# Minibinder edits against a GIY-YIG domain-containing protein

The target is a GIY-YIG domain-containing protein from Eubacteriales, possibly a single domain of it.

Target sequence: MRDKIIRINWNKACLLDEAIASELSNTQGLYYISRVFGNKETSLYLGIATKNNTIRHRLIGHRDSWLRRYRGKIYIRIGHVIYPIKPDSSIIDHAESAILYEQSAVFYKNTSKTKSYSYKDLYRIENEGDIFELKPIIRMHDQE

Starting binder sequence: SLEEAVRVFLSSEEEEEFQRAYREIYNYMVENGEAGLRRKRRLLEEVARMDADPYRKVILGVVLNQAEHELERRAQ

Modelled complex:
């Protein structure tokens, strides 16, 4: 079976409020939250915004809730699907699920809800740009 | 031309055509160095006023940022 590809470009990390103000957040996509405290950067959370919501709206929600309790500086890498040309909500949701399944230990604030990879299509996730602790390639192998 | 590539980028419904325009815009910006970077802001302002898919406008910003990042890397 030939792998389907989802390629995500991750923009250079910027401060939380810079990400919220950026036009890059005014659309659907993915976001990668990290914290710098005591000269150490730690990954916190991977999230998505679907077609009916924006990364900006999701980030404002997190800022006004659990993120404001963290000491240090909160950084955001904004991710956009650049292949295929028209990512629908299922493509973005699949990318999140695959990354969290493969790298759940990296994203401390995400739950382990995606313990099983349930999508029938096998995708290769390609992460490029400013990826920090993301794997550059995640190949979902046959589970069934 | 850059203008033609941008129009294709914003309107194409064909994957290969879109990816070709994507690469052409990226290459133009990288090949033109600082002149390309100075043009980035003006290009985004022009595109903001166009009647085109808001998502494609954001992804154009992504392409331009990729080119800028590459130029920064080359300068090190």
């Amino acid at each position: 079976m030939r792998d389907k590809i989802i390629r995500i470009n991750w923009n250079k990390a910027c401060l939380l409020d810079e990400a919220i103000a950026s036009e890059l957040s005014n659309t659907q996509g993915l976001y990668y939250i990290s914290r710098v405290f005591g000269n150490k950067e730690t990954s916190l959370y991977l999230g998505i915004a679907t077609k009916n919501n924006t990364i900006r709206h999701r980030l404002i929600g997190h800022r006004d809730s659990w993120l404001r309790r963290y000491r240090g500086k909160i950084y955001i890498r904004i991710g956009h699907v650049i292949y295929p040309i028209k990512p629908d909500s299922s493509i973005i949701d699949h990318a999140e699920s695959a990354i969290l399944y493969e790298q759940s230990a990296v994203f401390y604030k995400n739950t382990s809800k995606t313990k099983s990879y349930s999508y029938k299509d096998l995708y290769r996730i390609e992460n490029e740009g400013d990826i920090f602790e993301l794997k550059p390639i995640i190949r979902m192998h046959d589970q069934e | 031309s850059l203008e033609e590539a941008v129009r294709v980028f914003l309107s194409s419904e064909e994957e290969e055509e879109f990816q070709r325009a994507y690469r052409e815009i990226y290459n133009y910006m990288v090949e033109n160095g600082e002149a390309g970077l100075r043009r980035k802001r003006r290009l985004l302002e022009e595109v903001a006023r166009m009647d085109a898919d808001p998502y494609r406008k954001v992804i154009l910003g992504v392409v331009l940022n990729q080119a800028e990042h590459e130029l920064e890397r080359r300068a090190q």

All structures and binding effects described here are computed predictions, not laboratory measurements.

## Round 1: Glu15Phe

Glu15Phe is predicted to impair binding severely, and the starting design remains the template. Glu15, in binder helix 2, lies against target Tyr83, Pro84 and Ile85 and hydrogen-bonds to the Ile85 backbone. With phenylalanine, the complex cannot be modelled reliably. A bulky ring with no polar group may fit poorly against this exposed stretch of backbone.

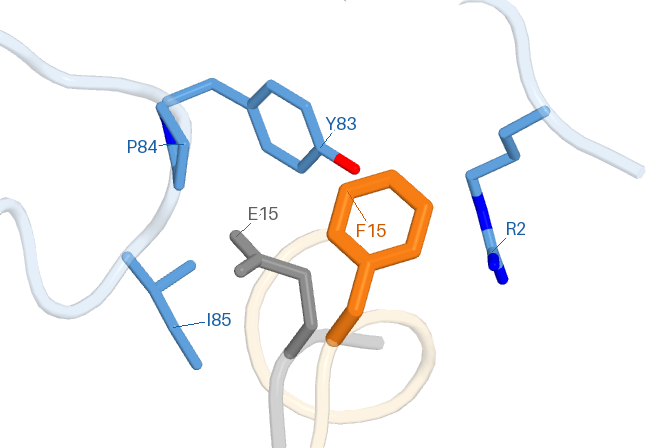
Glu15Phe near target Tyr83, Pro84 and Ile85, with the old side chain in gray, the new one in orange and target residues in blue. In every panel, a dashed line is a polar contact in that particular model; the discussion ignores those that don't recur across predictions.

## Round 2: Phe18Ala

Phe18Ala is expected to enhance affinity and gives the new template. Alanine keeps the contact that phenylalanine makes from helix 2 to target Ile85. Binder Phe9 now reaches Ile85 too, and binder Ile59 meets target Ile82. Removing the ring probably lets the surrounding helices settle around these isoleucines.

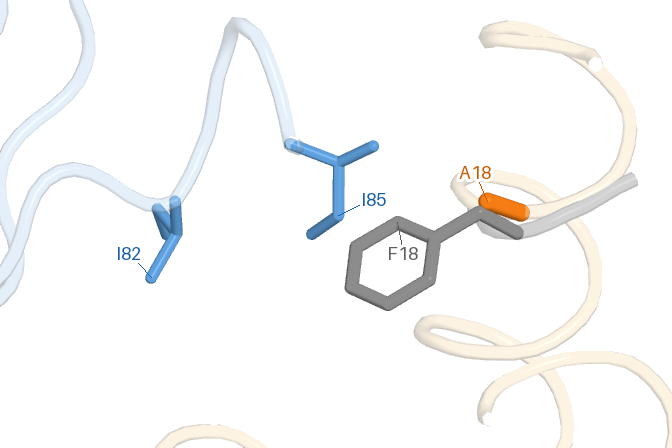
Phe18Ala with target Ile82 and Ile85.

## Round 3: Val62Asn

With Val62Asn the design ranks far lower, so the template stands. Val62, in helix 4, rests on target Asn9 and His80. Asparagine hydrogen-bonds to these residues and to the backbone of target Asn9 and Asn11, but binder Gln66 loses its packing on Asn9, and binder Arg23 approaches the similarly charged target Arg7. The new hydrogen bonds may not repay the cost of stripping water from an amide where a nonpolar group fits.

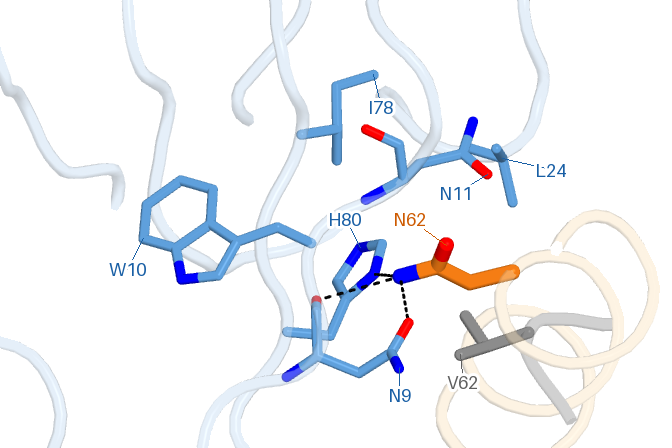
Val62Asn among target Asn9, Asn11 and His80.

## Round 4: Glu16Phe and Tyr55Asn

Glu16Phe with Tyr55Asn is expected to reduce affinity sharply, and neither is kept. Tyr55, in helix 4, spans target Thr27, Gln28 and Pro87 and hydrogen-bonds to the Val81 backbone. Asparagine offers only a hydrogen bond to Thr27. In helix 2, Glu16 merely grazes target Tyr83, and phenylalanine finds no lasting partner. Losing the tyrosine is the likelier cause, though the edits are not tested separately.

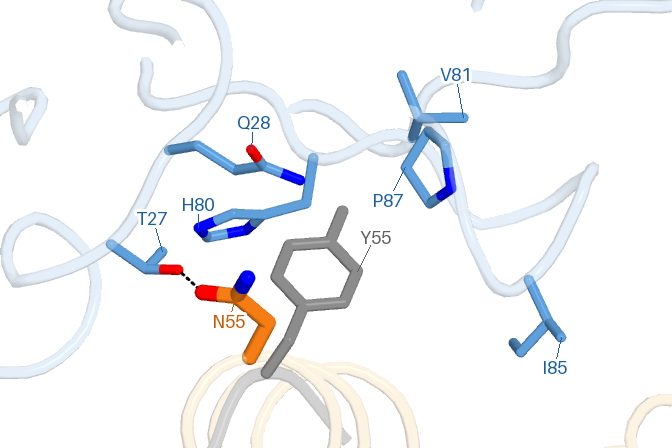
Tyr55Asn with target Thr27, Gln28, Val81 and Pro87.

## Round 5: Tyr22Ser, Ile59Asn and His69Phe

Together, Tyr22Ser, Ile59Asn and His69Phe rank lower and are dropped. Serine gives up the contact from Tyr22, in helix 2, to target Ile82. In helix 4, Asn59 trades packing on target His80 and Ile82 for a hydrogen bond to the Val81 backbone, while neither residue at 69 engages the target steadily. Weaker nonpolar cover for Ile82 is a plausible explanation.

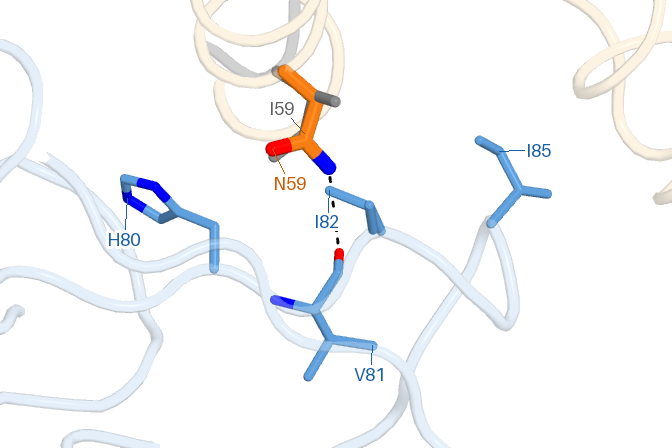
Ile59Asn beside target His80, Val81 and Ile82.

## Round 6: Pro54Lys and Arg56Gln

The pair Pro54Lys and Arg56Gln is predicted to improve binding, and both enter the template. These positions lie early in helix 4, and neither residue at 54 has a steady target partner. Arg56 contacts target Ile85, whereas glutamine lies against target Lys86. Binder Asp53 also gains Lys86, while binder Phe9 leaves Ile85. Removing a positive charge near Lys86 may help, but an effect of Lys54 on the helix cannot be excluded.

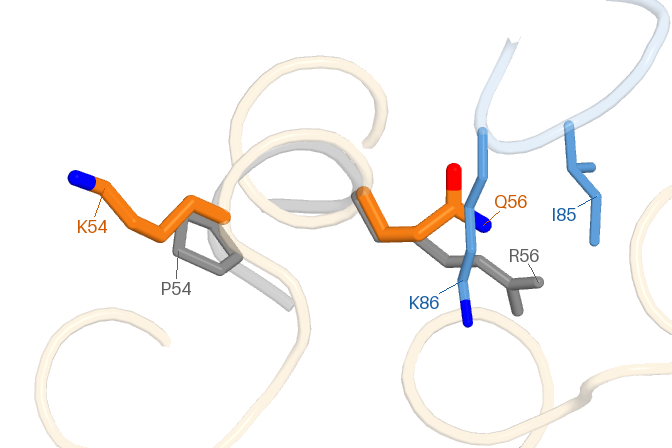
Arg56Gln and Pro54Lys near target Ile85 and Lys86.

## Round 7: Glu14Asp

Glu14Asp leaves predicted affinity about the same and is not adopted. In the loop before helix 2, either acidic residue only brushes target Ile85, so shortening the side chain appears to matter little.

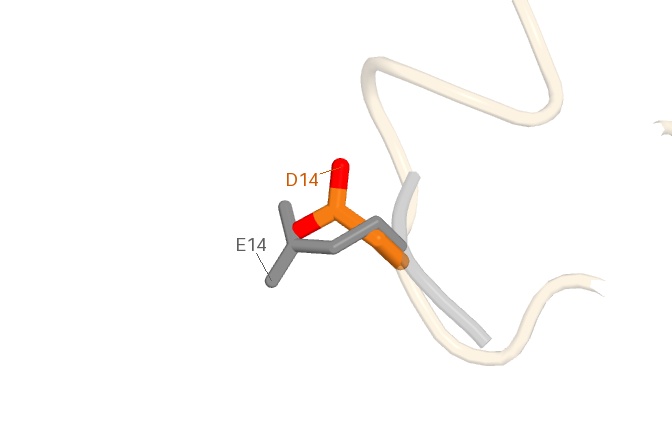
Glu14Asp, with no target residue near enough to be drawn.

## Round 8: Gln19Phe and Tyr22Trp

A large drop in affinity is expected from Gln19Phe plus Tyr22Trp, so the template is unchanged. Gln19 hydrogen-bonds to the backbone of target Ile82 and lies against Tyr83, while Tyr22 covers Ile82. Neither replacement on this face of helix 2 holds a target contact, and binder Ile59 loses Ile82 as well. The larger rings seem unable to fit along this strand.

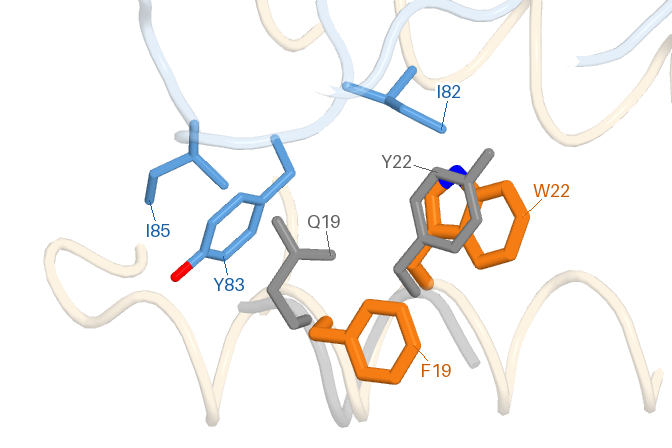
Gln19Phe and Tyr22Trp opposite target Ile82, Tyr83 and Ile85.

## Round 9: Ala18Asp, Tyr22Ala and Gln66Leu

The design carrying Ala18Asp, Tyr22Ala and Gln66Leu ranks much lower and is set aside. Asp18 still touches target Ile85, but places a charge against a nonpolar side chain. Ala22 no longer reaches target Ile82, and binder Gln19 loses its hydrogen bond to that residue's backbone. In helix 4, Gln66 packs against and hydrogen-bonds to target Asn9, which leucine hardly reaches. Any of these changes could contribute.

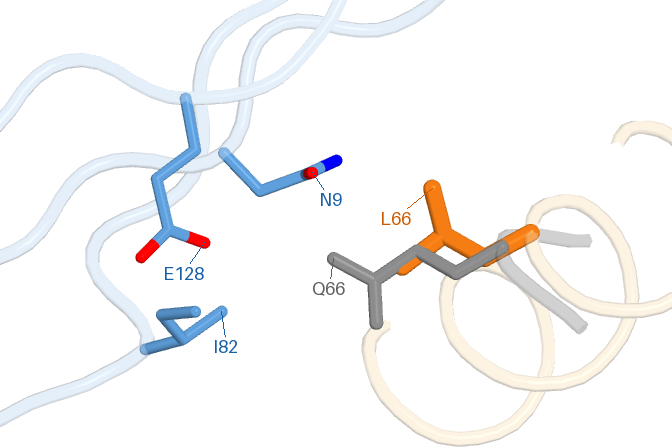
Gln66Leu with target Asn9, Ile82 and Glu128.

## Round 10: Glu14Ala, Glu15Asn and Gln66Arg

Combining Glu14Ala, Glu15Asn and Gln66Arg is predicted to impair binding, and the template stays. Ala14 is as peripheral as the glutamate. Asn15 keeps target Tyr83, Pro84 and the Ile85 backbone hydrogen bond, losing only the packing on Ile85. Arg66 retains target Asn9 and adds a salt bridge to target Glu128, while binder Gln19 gains a hydrogen bond to target Arg7. These contacts do not readily explain the decline.

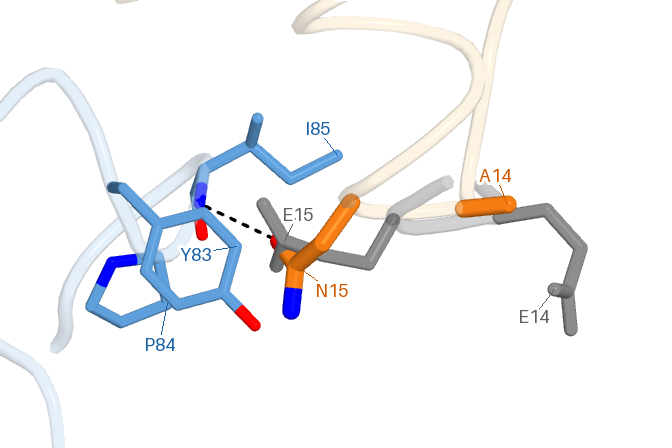
Glu15Asn and Glu14Ala near target Tyr83, Pro84 and Ile85.

## Round 11: Glu15Asn and Val58Leu

Glu15Asn with Val58Leu ranks about level with the template and does not replace it. Asn15 again holds the target Ile85 backbone. Binder Glu16 now packs against and hydrogen-bonds to target Tyr83, and binder Gln19 switches from the target Ile82 backbone to Arg7. In helix 4, Leu58 keeps the valine's contacts with target Thr27 and His80 but loses Leu24, and binder Tyr55 slips off Thr27. Gains and losses may roughly cancel.

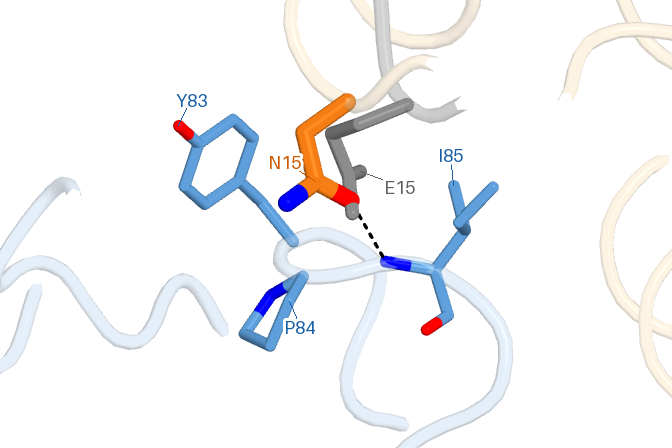
Glu15Asn against target Tyr83, Pro84 and Ile85.

## Round 12: Phe9Leu and His69Met

Little change in affinity is expected from Phe9Leu and His69Met, and they are not retained. Leu9 in helix 1 reaches target Ile85 and Met69 reaches target Lys12, where the template's residues have no steady contact. However, binder Ile59 moves from target His80 and Ile82 to Ile85, and binder Asp53 leaves target Lys86. The packing seems redistributed with no net gain.

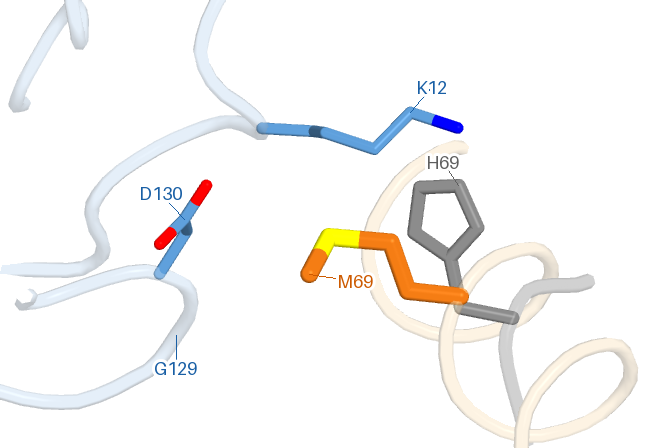
His69Met near target Lys12 and Asp130.

## Round 13: Gln56Met

Gln56Met makes no clear difference to predicted binding, so the template keeps glutamine. Methionine holds target Lys86 and adds Ile85, which binder Phe9 and Tyr22 also pick up. Binder Asp53 loses Lys86 and binder Ile59 loses target Ile82, possibly offsetting the extra packing. Position 56 appears to accept either flexible, uncharged side chain.

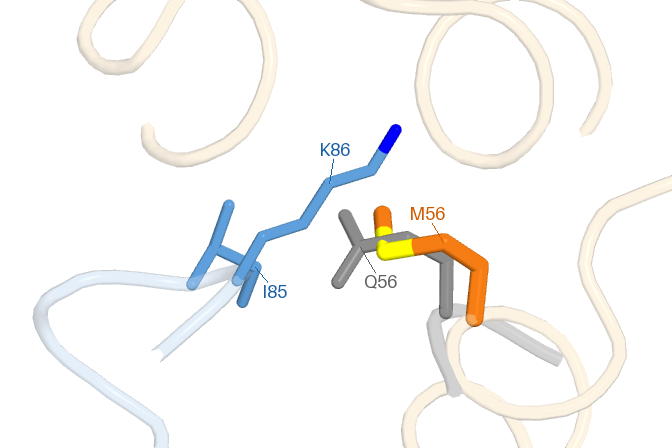
Gln56Met beside target Ile85 and Lys86.

## Round 14: Ser12Gly and Val58Asp

Ser12Gly and Val58Asp together are predicted to impair binding strongly and are discarded. Val58 sits against target Leu24, Thr27 and His80, whereas aspartate only skims Asn26 and Thr27. Loop position 12 is marginal with either residue, but the salt bridge from binder Glu13 to target Lys86 disappears, as does the hydrogen bond from binder Gln66 to target Asn9. A charge probably suits the partly nonpolar patch at 58 poorly, and glycine may also loosen the loop.

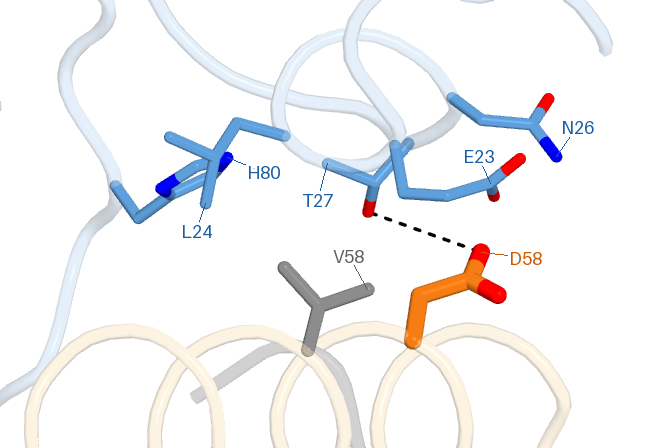
Val58Asp with target Leu24, Asn26, Thr27 and His80.

## Round 15: Glu15Asn and Tyr55Thr

Pairing Glu15Asn with Tyr55Thr ranks far lower, leaving the template in place. Asn15 behaves as before. Threonine replaces the tyrosine's broad packing and its bond to the target Val81 backbone with a hydrogen bond to target Thr27, and binder Ile59 loses target His80. Since Asn15 is tolerated in round 11, and Asn55 shows a similar pattern in round 4, suspicion falls on the missing tyrosine.

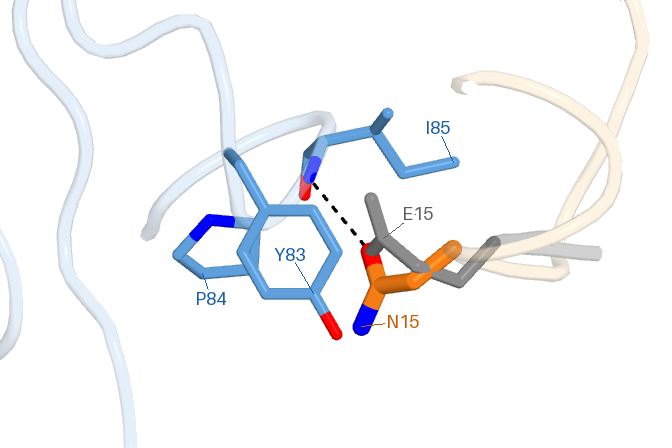
Glu15Asn alongside target Tyr83, Pro84 and Ile85.

## Round 16: Gln56Met and Ile59Phe

Gln56Met combined with Ile59Phe is expected to reduce affinity greatly and is not carried forward. Met56 contacts target Ile85 and Lys86 as in round 13, where it is neutral alone, which implicates Phe59. The ring keeps target Ile82 but exchanges His80 for Ile85, and binder Tyr22 loses Ile82. Phenylalanine probably crowds a space that isoleucine fills well.

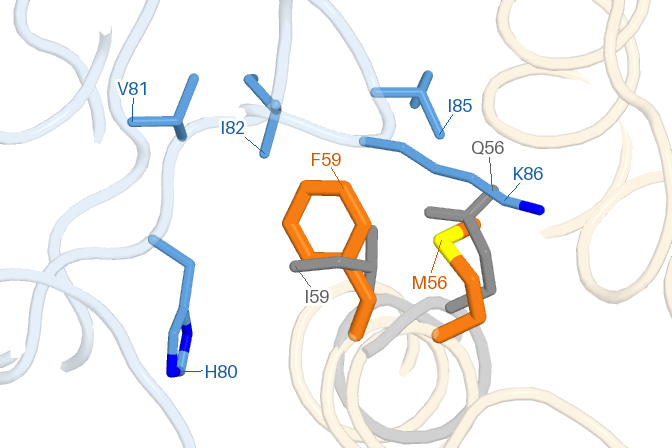
Ile59Phe and Gln56Met with target His80, Ile82, Ile85 and Lys86.

## Round 17: Glu15Asn, Leu60Phe and Gln66Ala

Glu15Asn, Leu60Phe and Gln66Ala are jointly predicted to improve binding and become part of the template. Asn15 preserves the hydrogen bond to the target Ile85 backbone. As in round 11, binder Glu16 engages target Tyr83, binder Gln19 turns from the target Ile82 backbone to Arg7, and binder Tyr55 leaves target Thr27. Position 60, in helix 4, has no steady target contact before or after, and Ala66 gives up the glutamine's hold on target Asn9. The contacts leave the gain largely unexplained, and no single edit can be credited.

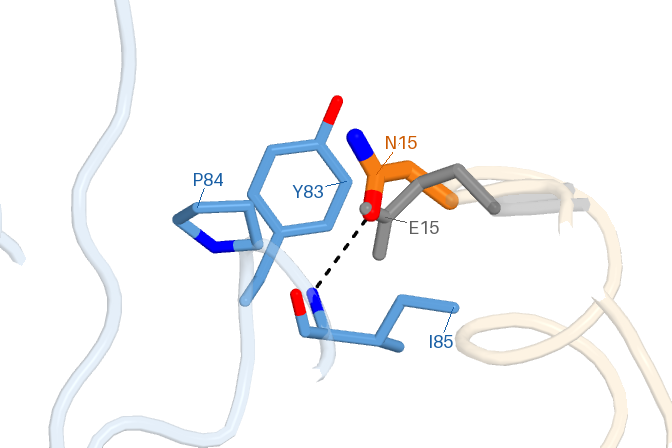
Glu15Asn facing target Tyr83, Pro84 and Ile85.

## The final design and what the target favors

The best design comes from round 17 and carries Glu15Asn, Phe18Ala, Pro54Lys, Arg56Gln, Leu60Phe and Gln66Ala. It ranks far higher than the start, and its interface is modelled with confidence.

Final binder sequence: SLEEAVRVFLSSEENEEAQRAYREIYNYMVENGEAGLRRKRRLLEEVARMDADKYQKVIFGVVLNAAEHELERRAQ

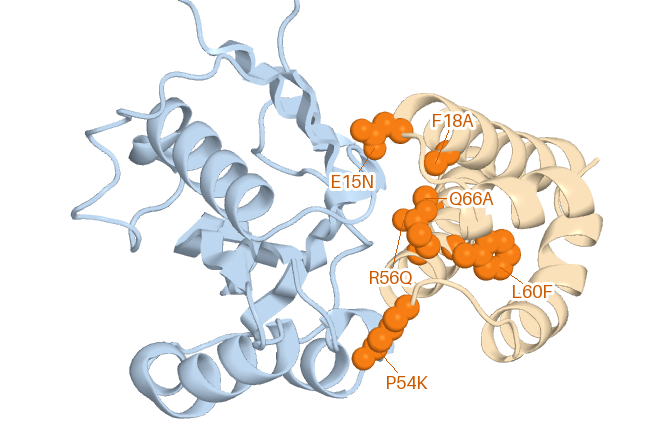
The final complex, with the target in pale blue, the binder in pale orange and side chains that differ from the start as orange spheres.

The predictions favor a binder whose helices 2 and 4 close around the target strand and loop from His80 to Pro87. On helix 2, they favor a polar residue at 15 that can hydrogen-bond to the target Ile85 backbone, a small nonpolar residue at 18, glutamine at 19 beside target Tyr83, and tyrosine at 22 over target Ile82. On helix 4, they favor tyrosine at 55, reaching the target Val81 backbone, a flexible uncharged residue at 56, and branched aliphatic side chains at 58, 59 and 62 around target His80. At the edges, binder Glu13 and Glu72 pair with target Lys86 and Lys12, while a hydrogen bond from position 66 appears dispensable.

The predictions argue against larger rings at binder positions 15, 18, 19, 22 and 59, small replacements for Tyr22 or Tyr55, and polar or charged residues at 18, 58, 59 and 62, although much of this evidence comes from combined edits. Above all, they favor keeping close nonpolar packing over trading it for extra hydrogen bonds.